# A minibinder against a zinc ribbon protein

A methionine, followed in sequence by a proline, lies in a loop at this site on a putative zinc ribbon domain-containing protein from the Patescibacteria group.

Target sequence: MEEKPRCQSCGMPLGIGFYGTDADGRASEEYCKLCFENGRFREPNLTLEEMIGRSIANMVDDLYMRQEEAEHLATTVIPKLKRWVGTPQIK

Starting 88-residue minibinder: QTIEEYLKEMLKNTKSEYYKELIKEFLEVTKIAKKLKSFRSDMVVYFLYNILIEAINNKLPKEIVEKIKKYFKKIKKKLEKKAKKKKQ

Here is the predicted structure of the unmutated complex.
């Protein structure tokens, strides 16, 4: 298992230039800047299903990844992230 | 420290010409992505950034780096087409 931190909203590895910011302006330890800024999620009403769907579309349409591979990666990784694991699933 | 600042420092410290070429290709992708100013183009940039950093850190051989560079060029071309359509 890799020890690099990952954005707990979108699943991308965190690194120099990609950290989001907390409310005090310090770098977030958990979220990337595409998802989190000034202590808030950029899209606070985004659902788990929407994040998964957006990630699959991005991987397939923009990054030329195979559909089945993108689906497997997104559905395996994203639901386990901190932002999503504590959210009740709609039945 | 910004991605651009970090990569500029890496260019100074990298002796391998094919790693330098890969970094430069990535930076060209970022320039085009800035024209699009979208969440999806930013995600593309970060995905490629992670590939770049892993390639350098794992010291991947020239053959693999050249395949990665071709992939970056393919992505750059697609983003260029999107940027042209947005202007129209």
């Amino acid at each position: 298992m890799e020890e690099k931190p990952r954005c707990q909203s979108c699943g991308m590895p965190l690194g120099i230039g990609f950290y989001g910011t907390d409310a005090d302006g310090r770098a977030s330890e958990e979220y990337c800047k595409l998802c989190f800024e000034n202590g808030r999620f950029r899209e606070p009403n985004l659902t788990l299903e929407e994040m998964i769907g957006r990630s699959i579309a991005n991987m397939v349409d923009d990054l030329y990844m195979r559909q089945e591979e993108a689906e497997h990666l997104a559905t395996t990784v994203i639901p386990k992230l901190k932002r999503w694991v504590g959210t009740p699933q709609i039945k | 420290q910004t991605i651009e600042e970090y990569l500029k420092e890496m260019l100074k410290n990298t002796k391998s010409e094919y790693y330098k070429e890969l970094i430069k290709e990535f930076l060209e992708v970022t320039k085009i992505a800035k024209k699009l100013k979208s969440f999806r183009s930013d995600m593309v940039v970060y995905f490629l950034y992670n590939i770049l950093i892993e390639a350098i850190n794992n010291k991947l051989p020239k053959e693999i780096v050249e395949k990665i560079k071709k992939y970056f060029k393919k992505i750059k071309k697609k983003l260029e087409k999107k940027a042209k359509k947005k202007k129209q």

That methionine, target M12, meets the binder's third helix. The first helix lies against target I16 and G17, and the fourth against target D61 to Y64. All structures and effects on binding here are computed, not measured. Each variant is built from, and compared with, the best design so far, called the template.

## F47V/I75K

Binder F47, in helix 3, rests on target M12 and L63, and binder I75, in helix 4, on target L63 and Y64. The F47V/I75K change seems to hurt predicted binding badly. No reliable pose emerges, perhaps because both mutations remove nonpolar cover from L63.

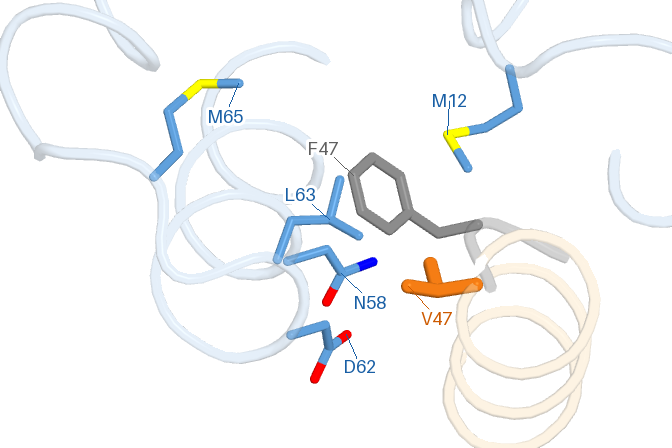
F47V beside target M12 and L63, with the old side chain gray, the new one orange and target residues blue. Only one of the repeated predictions is pictured each time, with dashes for its possible hydrogen bonds; the text counts only contacts that most of the models share.

## Q1T/Y6K/Y71R

The binder's terminal Q1 grazes target I16 and G17, Y6 in helix 1 leans on I16, and Y71 in helix 4 touches target L63 and hydrogen-bonds to its backbone. In this binder, Q1T/Y6K/Y71R reduces predicted binding. The complex is uncertain, but charged side chains probably replace aromatic rings poorly against these nonpolar partners.

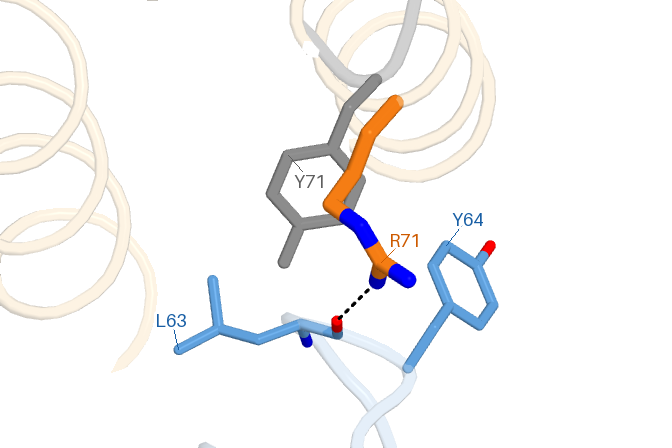
Y71R beside target L63 and Y64.

## T2S/Y6F/Y46Q

Binder T2 has no stable partner, Y6 touches target I16, and Y46 in helix 3 covers target M12, P13 and F18, hydrogen-bonding to the P13 backbone. T2S/Y6F/Y46Q is predicted to be roughly binding-neutral and is not adopted. Serine brushes I16, phenylalanine still packs there, and glutamine keeps M12, F18 and the hydrogen bond, suggesting that position 46 needs no ring.

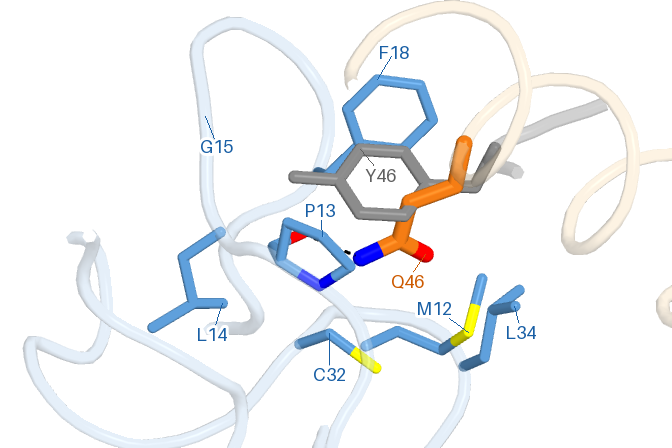
Y46Q among target M12, P13 and F18.

## I3E/F47L/K74S

Binder I3 contacts target G17, F47 target M12 and L63, and K74 target Y64. When binding is computed for I3E/F47L/K74S, the result is a loss relative to the template. The variant cannot be placed with confidence; leucine and serine may offer too little packing surface.

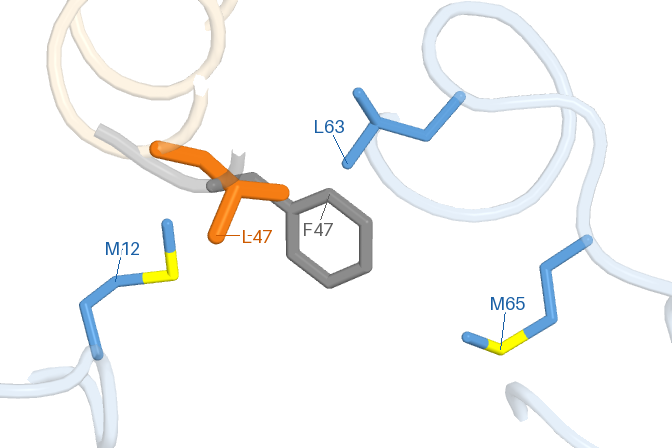
F47L beside target M12, L63 and M65.

## I3A/F39E/Y49Q

Binder I3 sits on target G17, while in helix 3, F39 touches target L34 and R54, and Y49 hydrogen-bonds to the target's I16 backbone. The binder with I3A/F39E/Y49Q is predicted to outbind the template and replaces it.

Alanine packs against I16, glutamine preserves the hydrogen bond, and glutamate keeps L34 while forming a salt bridge with target R42. Binder Y46 also moves its backbone hydrogen bond from target P13 to G17. The new charge pair may contribute, though no mutation is tested alone.

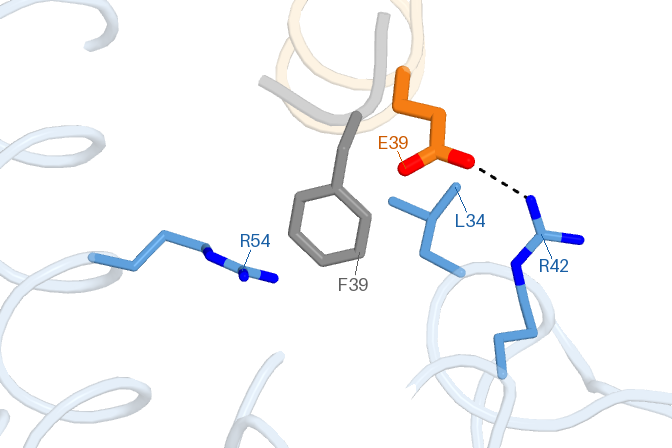
F39E among target L34, R42 and R54.

## D42A/V44F

In helix 3, binder D42 skims target L34, and V44 nestles against target D62 and L63. Once D42A/V44F is introduced, the design becomes a much weaker predicted binder. No dependable complex results. Phenylalanine may be too bulky for valine's place, or the aspartate may support the binder's own helix.

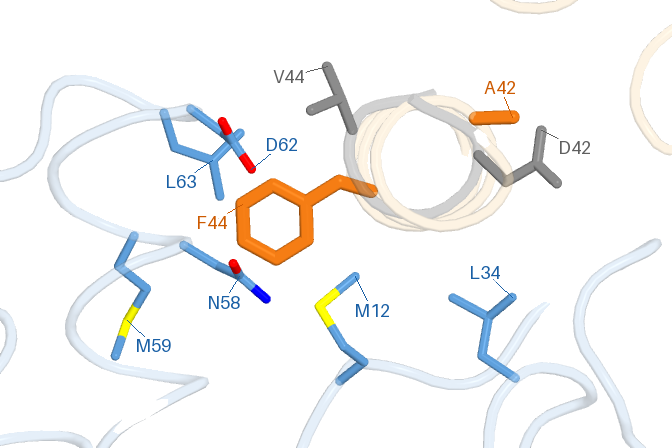
V44F and D42A, laid onto the template's pose, near target L34, D62 and L63.

## Q1R/E54D

Binder Q1 brushes target I16, and E54 in helix 3 forms a salt bridge with target K4. The Q1R/E54D change seems to do next to nothing for predicted binding, so the template stays. Arginine still brushes I16, while the shorter aspartate loses steady contact with K4, suggesting that this bridge contributes little.

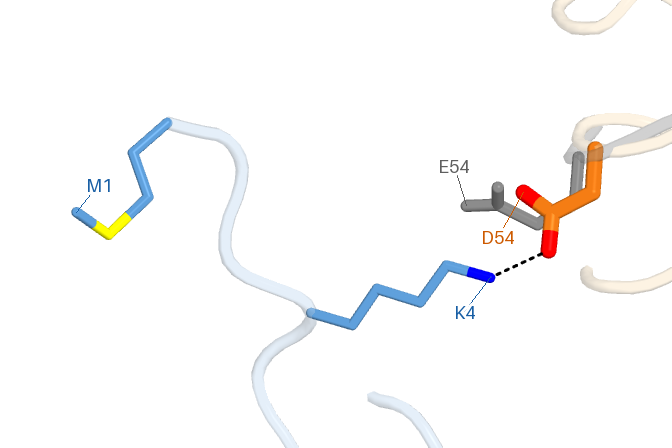
E54D near target M1 and K4.

## Q1M/A3P/D42S

Binder Q1 grazes target I16, A3 packs against it, and D42 lightly touches target L34. In this binder, Q1M/A3P/D42S sharply reduces predicted binding. The pose is unresolved. Proline may disturb the start of helix 1, although replacing D42 also accompanies the earlier large loss.

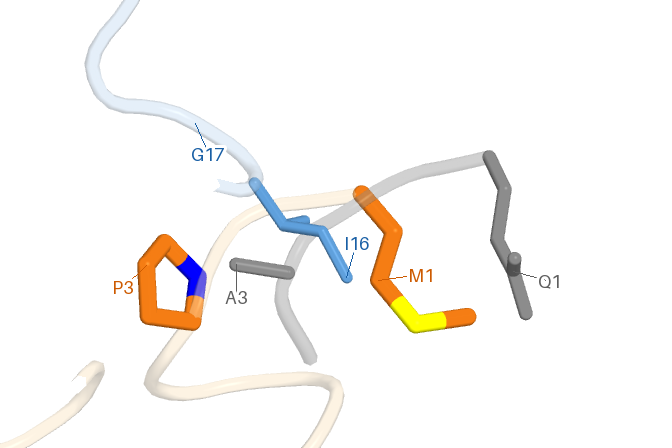
A3P and Q1M beside target I16 and G17.

## R40Y/K78R

Binder R40 pairs with the charge of target D62, while K78 in helix 4 lies on target Y64 and hydrogen-bonds to the D61 backbone. R40Y/K78R is a large loss for predicted binding. The new contacts are uncertain, but tyrosine cannot form the salt bridge, which is a plausible cause.

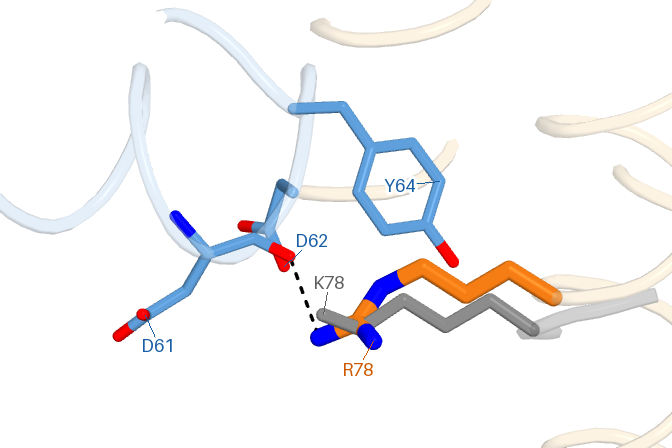
K78R beside target D61, D62 and Y64.

## A3Y/E54D/K74L

Binder A3, E54 and K74 meet target I16, K4 and Y64, respectively. Binding is modelled for A3Y/E54D/K74L, and the result is a large loss relative to the template. Each new residue keeps its partner, and even the salt bridge survives, while binder Y46 shifts from target G17 and K33 toward P13 and L14. These contacts do not explain the drop.

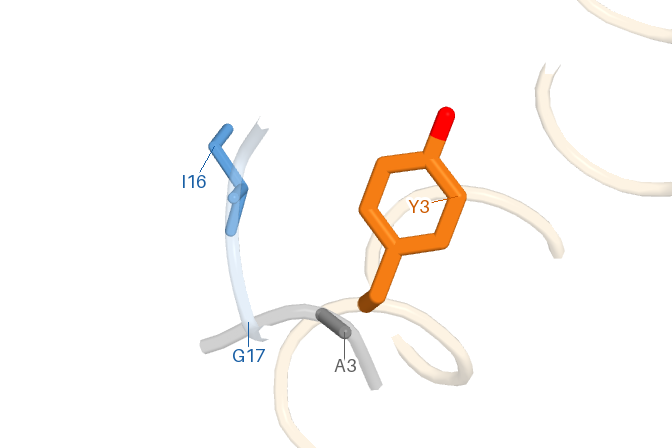
A3Y beside target I16 and G17.

## F47M/Q49R/E54Q

Binder F47 spans target M12 and L63, Q49 bonds to the target's I16 backbone, and E54 pairs with target K4. The binder with F47M/Q49R/E54Q is expected to underperform the template. Methionine adds target P13 and arginine retains the hydrogen bond, but glutamine releases K4 and binder A3 leaves I16. Since the K4 bridge seems dispensable, the missing ring is a likelier suspect.

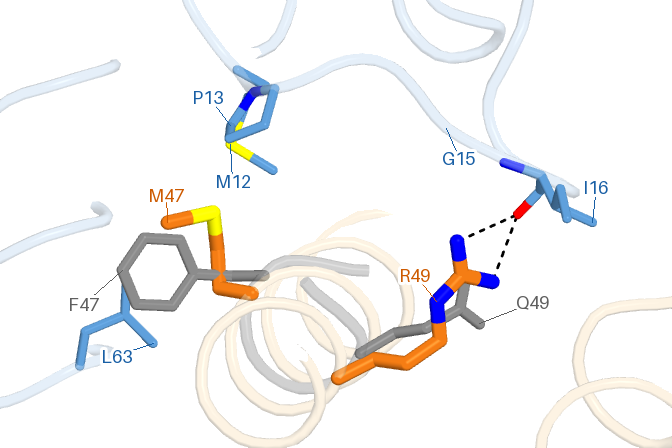
F47M and Q49R among target M12, P13, I16 and L63.

## Y46R/K74V/I75T

Binder Y46 engages target G17, F18 and K33, while K74 and I75 lie against target Y64, with I75 also reaching L63. Once Y46R/K74V/I75T is introduced, predicted binding becomes far weaker. No trustworthy pose is found. Arginine may suit the largely nonpolar patch poorly, and the smaller helix 4 residues may uncover Y64.

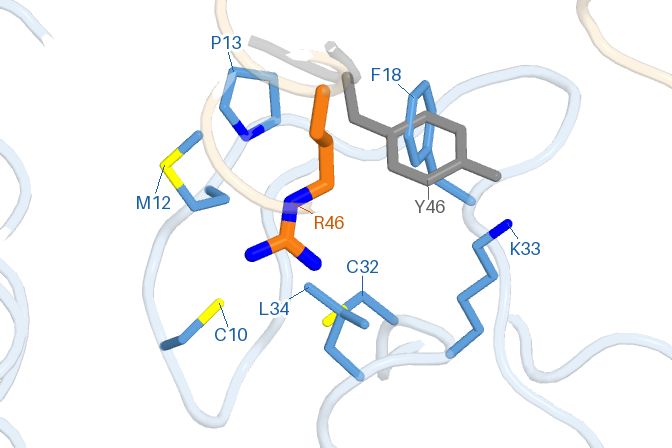
Y46R among target M12, F18, K33 and L34.

## V44T/Y46M

Binder V44 touches target D62 and L63, and Y46 rests on target F18, with hydrogen bonds to K33 and the G17 backbone. The V44T/Y46M change seems to help predicted binding, and this variant becomes the template.

Threonine keeps L63, methionine settles among target M12, F18, C32 and L34, and binder V45 now reaches F18. A flexible nonpolar chain may fit this patch better than a rigid ring, though threonine's share cannot be separated.

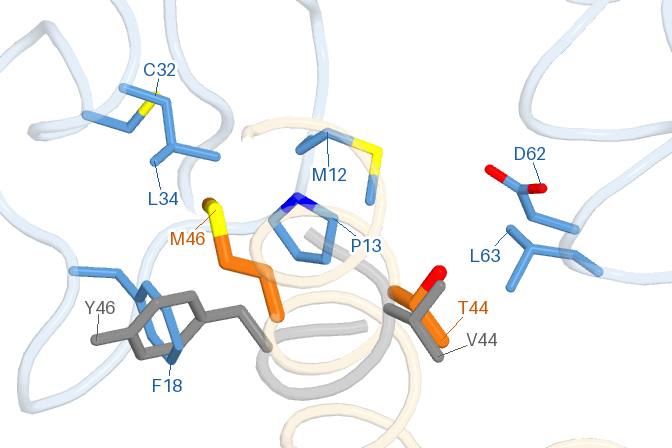
Y46M and V44T among target M12, F18, C32, L34 and L63.

## A3H/M46K/F47Y

Binder A3 touches target I16, M46 occupies the patch around target F18, and F47 covers target M12 and L63. In this binder, A3H/M46K/F47Y greatly reduces predicted binding. Histidine moves to F18, lysine trades target M12, C32 and L34 for P13 and L14, and tyrosine keeps the ring's partners. Binder I75 loses L63. Burying a charge or a hydroxyl here is probably costly.

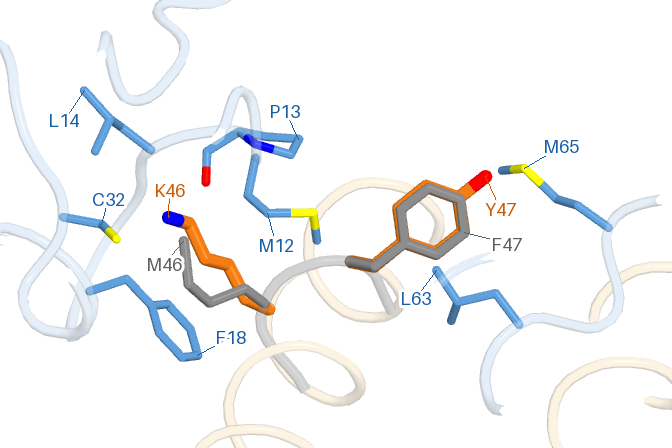
M46K and F47Y among target M12, P13, F18 and L63.

## Y6E/T44V

Binder Y6 lies on target I16, and T44 on target L63. Y6E/T44V is a large loss for computed binding. Glutamate scarcely reaches I16 and valine keeps L63, while binder D42 and E54 lose their partners. Valine serves in earlier templates, which points toward the lost ring, although threonine's hydroxyl may matter too.

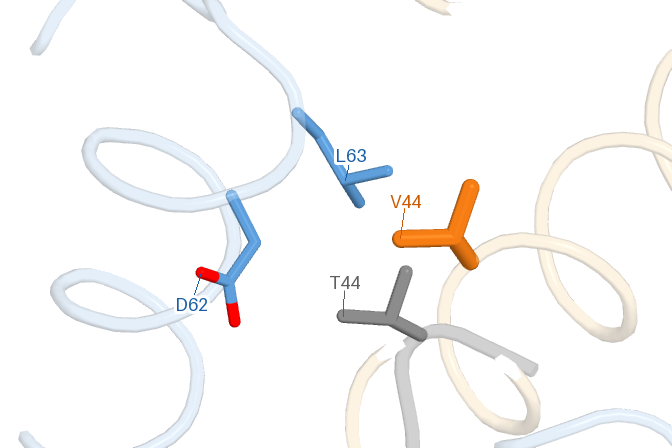
T44V beside target D62 and L63.

## E39M/F47W/Q49M

Binder E39 now only grazes target L34, F47 covers target M12 and L63, and Q49 bonds to the target's I16 backbone. When binding is computed for E39M/F47W/Q49M, the result is a gain over the template, and all three mutations are carried forward.

Tryptophan spans target M12, P13 and L63. Binder M39 lies along target R54, M49 exchanges the hydrogen bond for contact with target F18, and R40 gains target A57 and N58. Broader nonpolar packing plausibly explains the joint gain.

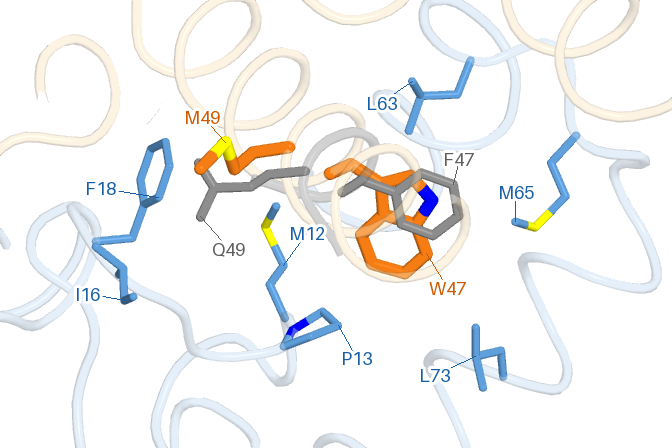
F47W and Q49M among target M12, P13, F18 and L63.

## Y6F/M39T/N57E

Binder Y6 touches target I16, M39 touches target R54, and N57 in helix 3 has no lasting partner. The binder with Y6F/M39T/N57E is predicted to underperform the template. Phenylalanine and threonine keep the same partners and glutamate finds none, so the contacts leave the loss unexplained.

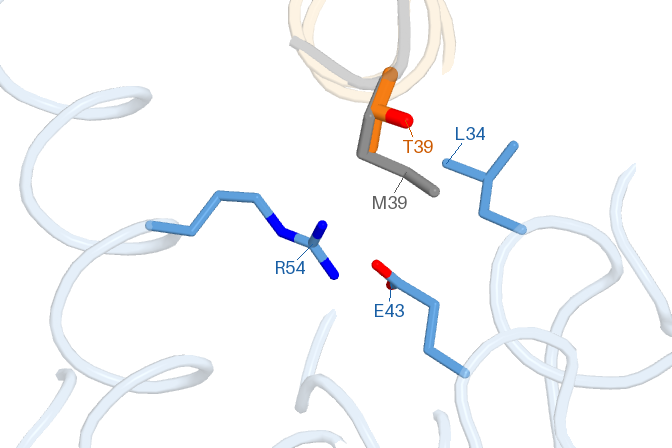
M39T near target L34, E43 and R54.

## What the target wants

The best design is the E39M/F47W/Q49M variant. It differs from the start by I3A/F39M/V44T/Y46M/F47W/Y49M and is predicted to bind far better, with a confidently modelled interface.

Final sequence: QTAEEYLKEMLKNTKSEYYKELIKEFLEVTKIAKKLKSMRSDMTVMWLMNILIEAINNKLPKEIVEKIKKYFKKIKKKLEKKAKKKKQ

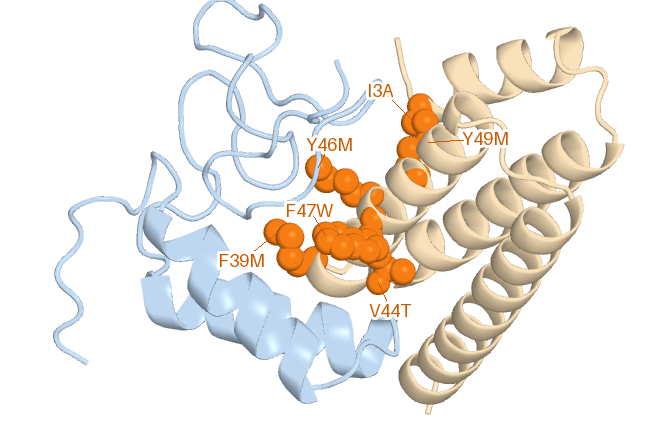
The final complex, with the target pale blue, the binder pale orange and side chains that differ from the start as orange spheres.

Because mutations are tested in groups, preferences at single positions remain inferences. The predictions favor a nonpolar centre on binder helix 3: tryptophan at 47 across target M12, P13 and L63, and methionines at 46 and 49 around target F18. Binder position 44 appears to suit a small residue such as threonine, which in the final model hydrogen-bonds to target N58, while 39 accepts glutamate or methionine.

Around that centre, the predictions favor alanine at binder position 3, an aromatic ring at 6 against target I16, and arginine at 40 opposite target D62. They also favor keeping binder D42, along with Y71, K74, I75 and K78 against target L63 and Y64. The salt bridge to target K4 looks optional. They disfavor, in the binder, positive charge at 46, smaller side chains or tyrosine at 47, bulk at 44, charge at 6, and shorter or more polar replacements at 74 and 75.